A glutamate on a loop of the target sits beside the antibody's first and second heavy-chain binding loops, in a site that mixes acidic and hydrophobic side chains. The target is a DUF4314 domain-containing protein from Crocosphaera, and the binder is an antibody Fv. All structures and binding outcomes here are computed, not measured.

Target sequence: MNAEINRIKQKFPNGTRIELIALEDPYTKLKTGDTGTVDFVDDTGQIHMKWDTGSNLALIPGEDSFKIIEKPKSSTVL

Starting design: VH: QVQLVQSGAEVKKPGSSVKVSCKASGGTFRYYIISWVRQAPGQGLEWMGGIIVLYGTANYAQKFQGRVTITADESTSTAYMELSSLRSEDTAVYYCARTELRELFKGLDVWGKGTTVTVSS VL: QSVLTQPPSVSAAPGQKVTISCSGSSSNIGSHAVSWYQQLPGTAPKLLIYDNNKRPSGIPDRFSGSKSGTSATLGITGLQTGDEADYYCGTWDSSVSFAVVFGGGTKLTVL

Here is the predicted structure of the unmutated complex.
Amino acid sequence: MNAEINRIKQKFPNGTRIELIALEDPYTKLKTGDTGTVDFVDDTGQIHMKWDTGSNLALIPGEDSFKIIEKPKSSTVL
Amino acid sequence: QVQLVQSGAEVKKPGSSVKVSCKASGGTFRYYIISWVRQAPGQGLEWMGGIIVLYGTANYAQKFQGRVTITADESTSTAYMELSSLRSEDTAVYYCARTELRELFKGLDVWGKGTTVTVSS
Amino acid sequence: QSVLTQPPSVSAAPGQKVTISCSGSSSNIGSHAVSWYQQLPGTAPKLLIYDNNKRPSGIPDRFSGSKSGTSATLGITGLQTGDEADYYCGTWDSSVSFAVVFGGGTKLTVL
Repeated sequence: MNAEINRIKQKFPNGTRIELIALEDPYTKLKTGDTGTVDFVDDTGQIHMKWDTGSNLALIPGEDSFKIIEKPKSSTVL
Repeated sequence: QVQLVQSGAEVKKPGSSVKVSCKASGGTFRYYIISWVRQAPGQGLEWMGGIIVLYGTANYAQKFQGRVTITADESTSTAYMELSSLRSEDTAVYYCARTELRELFKGLDVWGKGTTVTVSS
Repeated sequence: QSVLTQPPSVSAAPGQKVTISCSGSSSNIGSHAVSWYQQLPGTAPKLLIYDNNKRPSGIPDRFSGSKSGTSATLGITGLQTGDEADYYCGTWDSSVSFAVVFGGGTKLTVL
């Protein structure tokens, strides 16, 4: 596991809201402007999503263009 | 629509090497993980290793570490598996299979038809 | 030795049902989506079930999957003679970088 994957995991915790800007794969059904919520970052560095459209396609950092539109609320561990 | 076309059957002598190819079509090869899975006669499926094409990162099952090399050539959409120091126990059908990097939850969703490698003197 | 444990064989009559178990650990089934593969005699394996319980296009709904803890189950109802095959469970295993692990396979006979 490399340090880049850990950095991605820290930047995109569960609950982060994402908007798709561009996806570099003509075979996907996602479109510019689709929004979704980060589920988790896998051990290969891909960002798994629960898209509002119902898709589960992951994002590839460095290949796909997207932006954070809302960070998850701070959790208070009791 | 995605297809994996493998190279033809090989007959090899003990101690030699074999290199099997797996050409992909119908998708975006750079976003594949290509796995190599073998099956000896009458036996189950055995994962040998795989490569994340985008990163060029290969990983191998411990049993094959040091004898197997997995590579990919984006310009030809072709993955390769080379197994060295062949022995009779390496007689098997060798499959390539892909997983889309964006869909690990789908597992090995497209398979090649297999390449028979026979190792005999 | 396969990493995931399956019964070596199961059988049932046409029209009946079977289940095939797959037992693993926290580093594989416990942490990752399970797939099932069907291998008809003389052919390559094909994806039958993915993401624990989802069917690819073209797979009839008499094939089902489930997962609980570190175990997974393939269910087949309405058995047909064309279902005679070897069935493998598979998943990723995070104990060794990214890797795929399989069960030993289950031979289904339809009597």

Numbering runs sequentially along each chain, without an antibody scheme. Binder residues are marked heavy-chain or light-chain. Each round starts from the working design, the best so far, and only substitutions that improve it are kept.

Heavy-chain E103 rests against target L57, and heavy-chain L104 against target D42. With heavy-chain E103I/L104V, does predicted binding drop?

Yes, it drops steeply, and the antibody can no longer be placed reliably on the target. Both replacements branch close to the backbone and may distort CDR-H3, though their effects cannot be separated.

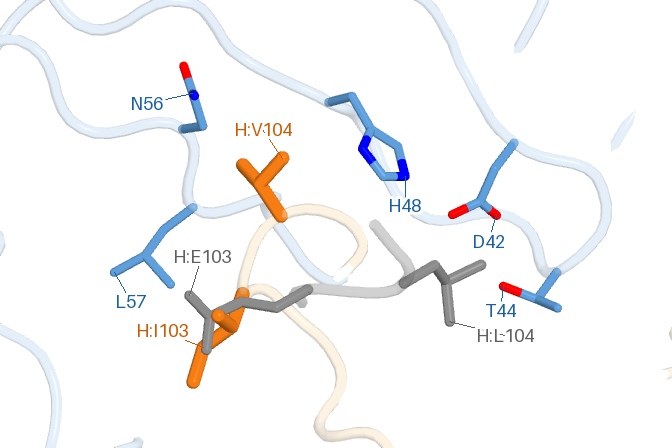
Heavy-chain E103I/L104V laid onto the earlier pose, with old side chains gray, new ones orange, and target D42, T44, H48, N56 and L57 blue. Only one of the repeated predictions is pictured each time, with dashes for its possible hydrogen bonds; only those that persist from model to model count as bonds in the text.

Heavy-chain Y31 touches target E24 and I60 and hydrogen-bonds to E63. Heavy-chain R102 lies among target L23, L57, A58 and I60, forming salt bridges with D25 and D64. Would you expect heavy-chain Y31L/R102L to give a stronger or weaker binder?

A far weaker one is predicted, with no dependable bound arrangement. Leucine can supply neither the side-chain hydrogen bond nor the salt bridges, and either loss could be responsible.

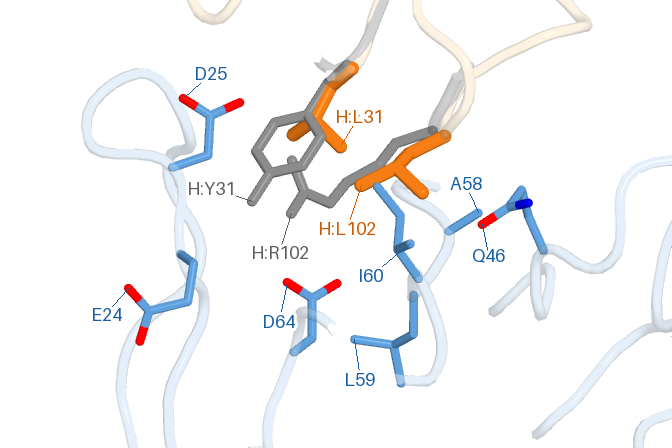
Heavy-chain Y31L/R102L laid onto the earlier pose, near target E24, D25, I60 and D64.

In CDR-H2, heavy-chain L54 leans on target E63, and heavy-chain Y55 hydrogen-bonds to target Q46. Is heavy-chain L54F/Y55N bad news for predicted binding?

No, neither good nor bad, so the working design stays. The phenylalanine touches target I60 as well as E63, while the asparagine finds no lasting partner. The added packing may offset the lost hydrogen bond.

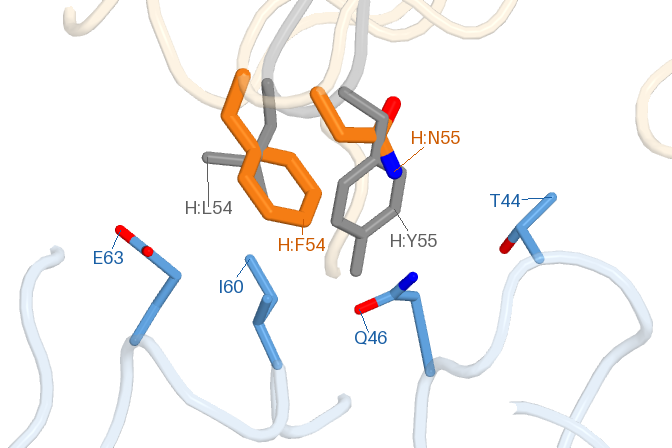
Heavy-chain L54F/Y55N with target T44, Q46, I60 and E63.

Heavy-chain Y32 has no regular contact with the target, while heavy-chain L101 nestles against target Q46 and I60. If heavy-chain Y32V/L101A were made, would modelled binding suffer?

Yes, badly, and the geometry of the complex becomes uncertain. Alanine probably leaves a gap where leucine sits, although losing the tyrosine could also unsettle CDR-H1.

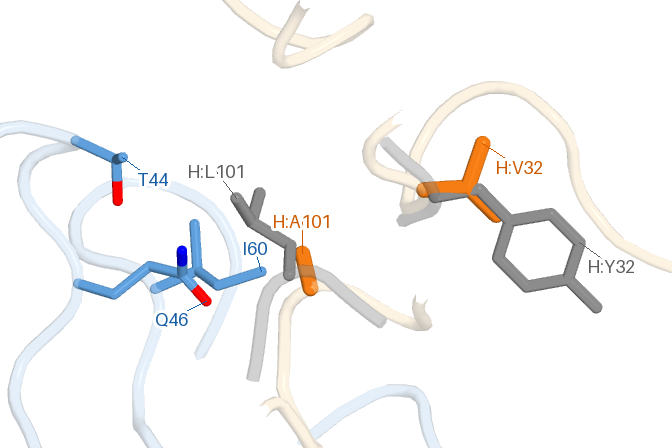
Heavy-chain Y32V/L101A with target T44, Q46 and I60.

Heavy-chain Y31S replaces the tyrosine that meets target E24, I60 and E63. Which better describes the prediction: a stronger binder than the working design, or a weaker one?

A much weaker one, with no trustworthy docking. This substitution comes alone, so the position itself matters. Serine keeps a hydroxyl but is probably too short to reach target E63 or cover I60.

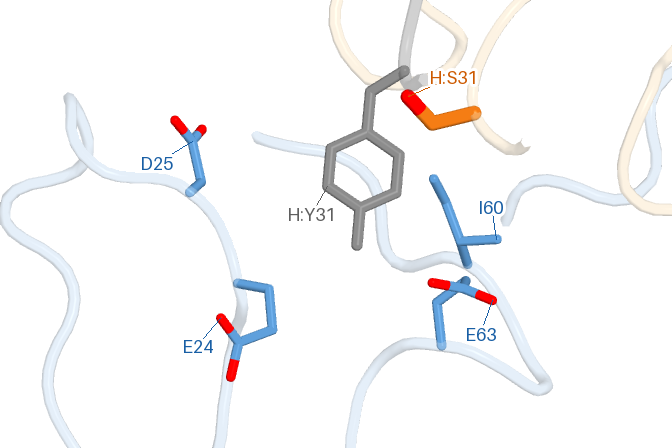
Heavy-chain Y31S with target E24, D25, I60 and E63.

Light-chain F98, in CDR-L3, sits against target T44. True or false: light-chain F98I is predicted to favor binding?

False; predicted binding is about the same, and the substitution is not kept. Isoleucine only grazes target T44, which suggests that the ring's fuller contact contributes little.

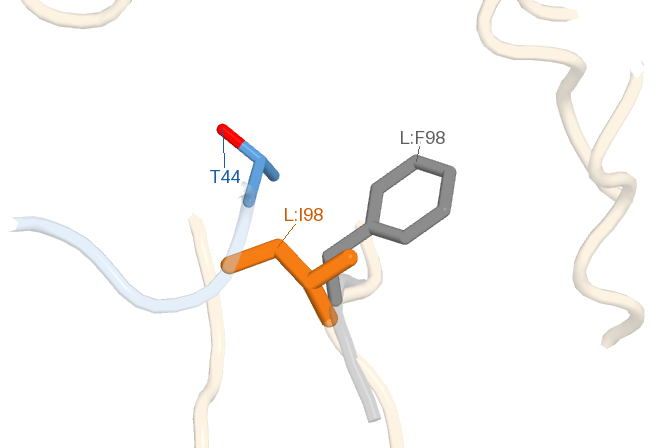
Light-chain F98I with target T44.

Heavy-chain L54P/R102H replaces the leucine beside target E63 and the arginine that pairs with target D25 and D64. Does predicted binding drop in this round?

Yes, it drops sharply, leaving no clear binding mode. Histidine is shorter than arginine and mostly neutral, so it is unlikely to keep those salt bridges. Proline may also strain CDR-H2.

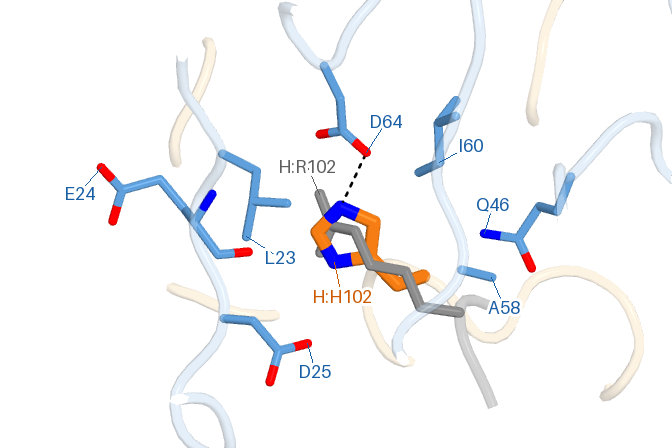
Heavy-chain R102H with target residues including L23, D25, A58, I60 and D64.

Heavy-chain L101W puts tryptophan in place of the leucine touching target Q46 and I60. Would you expect a stronger or weaker binder?

Much weaker, by the prediction, and the antibody's placement is unreliable. Taken with the earlier alanine variant, this suggests a snug space that leucine fills and tryptophan overcrowds.

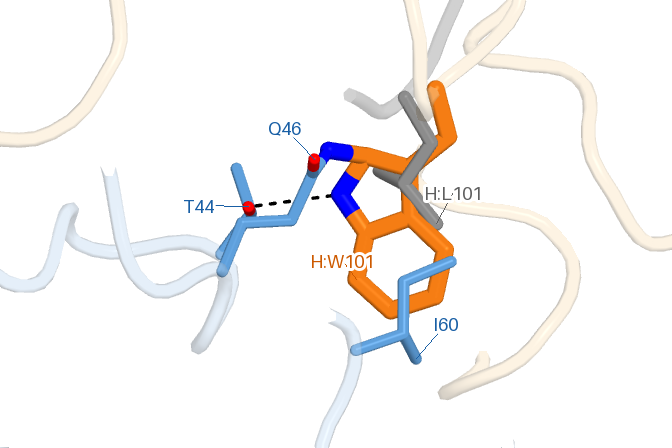
Heavy-chain L101W with target T44, Q46 and I60.

Heavy-chain F105, in CDR-H3, lies against target N56. Is heavy-chain F105R bad news for predicted binding?

No, it's good news, and the substitution joins the working design. The arginine holds no consistent target contact at this stage, so contacts do not explain the gain. A positive charge may simply suit this acidic surface better than a hydrophobic ring.

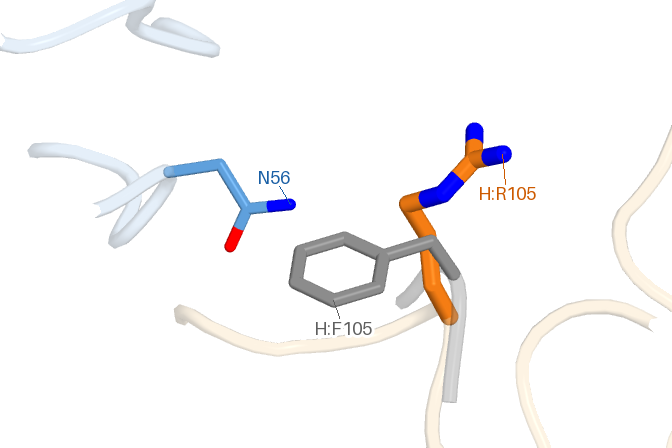
Heavy-chain F105R with target N56.

Heavy-chain Y55 now touches target M1 while hydrogen-bonding to Q46, and heavy-chain L104 just brushes target D42 and T44. If heavy-chain Y55V/L104D were made, would modelled binding suffer?

Yes, severely, and no convincing complex emerges. Valine cannot make the tyrosine's hydrogen bond, but the earlier asparagine variant loses it too without an overall cost. That casts suspicion on placing aspartate near target D42, though this round does not isolate it.

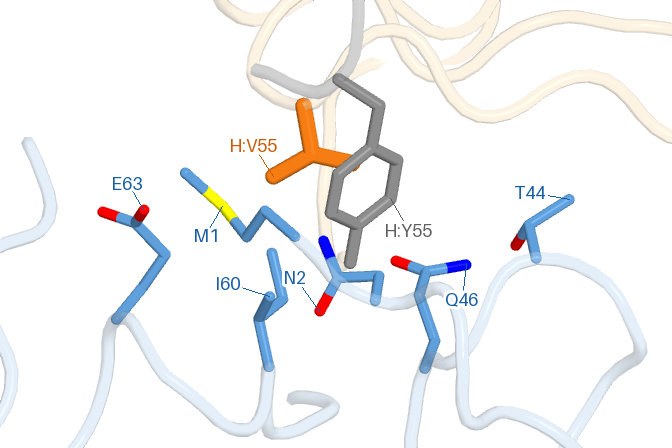
Heavy-chain Y55V with target residues including M1, T44 and Q46.

Heavy-chain Y31 contacts target I60 and hydrogen-bonds to E63, while heavy-chain E100 sits near the like charge of target D25. Is heavy-chain Y31H/E100N predicted to be a stronger binder than the working design, or a weaker one?

A stronger binder, and both substitutions are carried forward. Histidine preserves the I60 contact and the E63 hydrogen bond. Asparagine has no stable target partner but plausibly relieves charge repulsion. Elsewhere, heavy-chain R30 gains a salt bridge with target E24, and heavy-chain R102 gains a hydrogen bond to the backbone of target A58. Neither substitution can be credited alone.

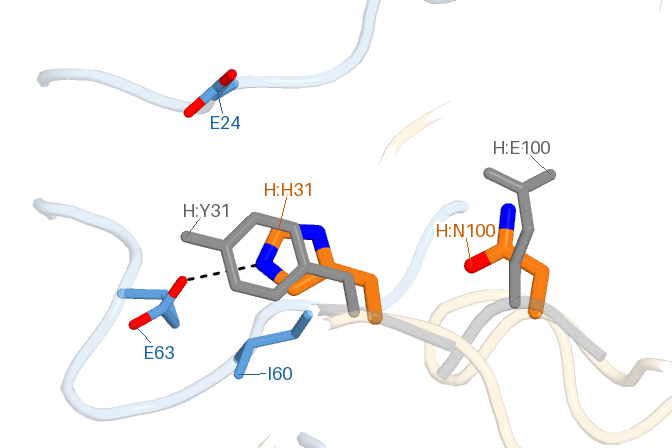
Heavy-chain Y31H/E100N with target E24, I60 and E63.

Neither heavy-chain Y32 nor light-chain W92 consistently touches the target. True or false: heavy-chain Y32N/light-chain W92N is predicted to favor binding?

True, and both enter the working design. Neither asparagine engages the target steadily, while a backbone hydrogen bond to target Y27 shifts from heavy-chain G26 to heavy-chain G27. That hardly explains the gain; perhaps the loops settle differently without the bulky rings.

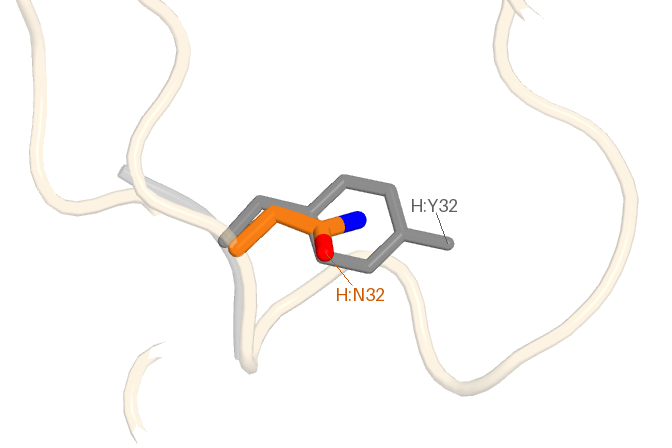
Heavy-chain Y32N, with no target residue close enough to be drawn.

Heavy-chain G27 now makes that bond to target Y27. Heavy-chain R102 lies along target L23, L57 and I60, hydrogen-bonds to the backbone of E24 and A58, and pairs with D64. With heavy-chain G27I/R102P, does predicted binding drop?

Yes, it drops a long way. The isoleucine loses the link to target Y27. The proline touches target L57, A58 and I60 and keeps a backbone bond to A58, and heavy-chain H31 adds contact with target E24 and E63. Packing apparently cannot make up for the polar interactions lost at the two positions.

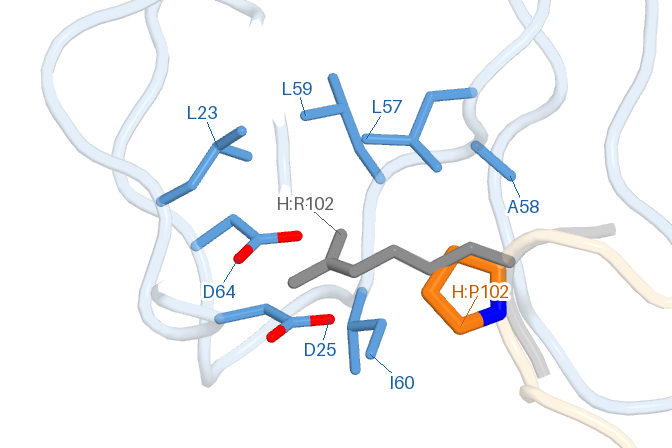
Heavy-chain R102P with target residues including L23, L57, A58, I60 and D64.

Heavy-chain T57 touches target M1, and heavy-chain L101 rests on target Q46. Would you expect heavy-chain T57I/L101A to give a stronger or weaker binder?

A far weaker one is predicted, with no well-defined fit. Heavy-chain L101A again comes with a companion, but its recurrence points to the missing leucine bulk as the likely cause.

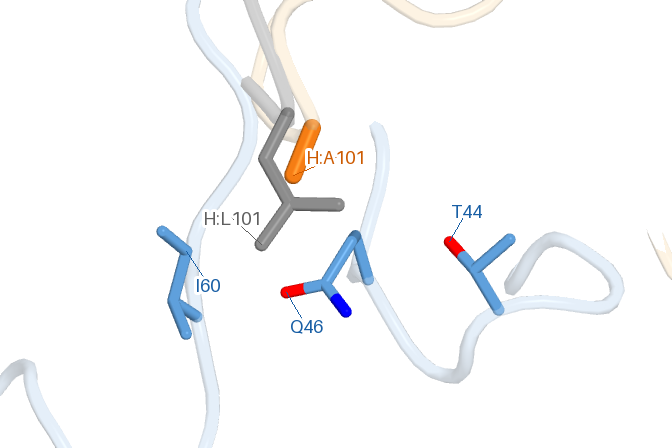
Heavy-chain L101A with target T44, Q46 and I60.

Heavy-chain L54 still lies against target E63. Is heavy-chain L54A bad news for predicted binding?

Yes, it's bad news, though milder than the other losses. Alanine scarcely reaches target E63, and heavy-chain R30 loses its salt bridge with target E24, even as heavy-chain L104 gains contact with target T44. Since the phenylalanine variant holds level, this position probably benefits from a sizeable hydrophobic side chain.

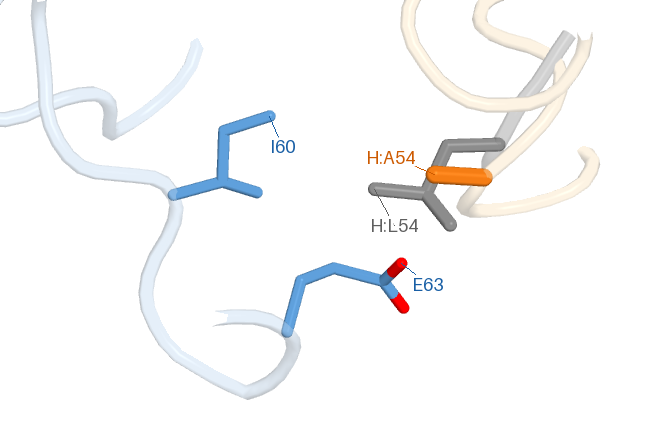
Heavy-chain L54A with target I60 and E63.

Which design comes out best overall?

It carries heavy-chain Y31H/Y32N/E100N/F105R and light-chain W92N. It is predicted to bind far better than the starting design, and its interface is modelled with confidence.

Final design: VH: QVQLVQSGAEVKKPGSSVKVSCKASGGTFRHNIISWVRQAPGQGLEWMGGIIVLYGTANYAQKFQGRVTITADESTSTAYMELSSLRSEDTAVYYCARTNLRELRKGLDVWGKGTTVTVSS VL: QSVLTQPPSVSAAPGQKVTISCSGSSSNIGSHAVSWYQQLPGTAPKLLIYDNNKRPSGIPDRFSGSKSGTSATLGITGLQTGDEADYYCGTNDSSVSFAVVFGGGTKLTVL

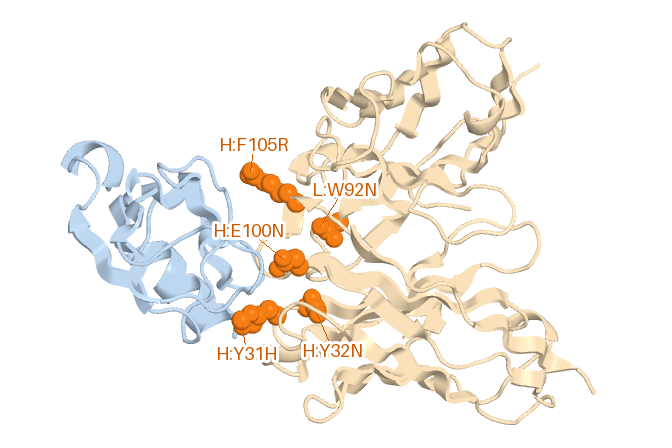
The whole final complex, with the target pale blue, the binder pale orange, and side chains that differ from the start as orange spheres.

What does this target want from a binder?

The predictions favor an interface carried by the heavy chain, with positive charge facing the target's acids. Heavy-chain R102 appears central, laying its long stem along target L23, L57 and I60 while its tip pairs with D64, although it is never changed alone. Heavy-chain R30 pairs with target E24 and E63, and in the final model heavy-chain R105 pairs with target D39 and rests on F40.

They also favor a ring able to hydrogen-bond to target E63 at heavy-chain 31, a leucine-sized side chain at heavy-chain 101, and hydrophobic bulk at heavy-chain 54. Neutral asparagine suits heavy-chain 32 and 100 and light-chain 92, on the evidence of paired substitutions, while light-chain 98 accepts either phenylalanine or isoleucine.

The predictions argue against replacing heavy-chain R102, resizing heavy-chain L101, or putting a very small side chain at heavy-chain 31 or 54. More tentatively, they discourage acidic residues near target D25 and D42, and beta-branched side chains together at heavy-chain 103 and 104.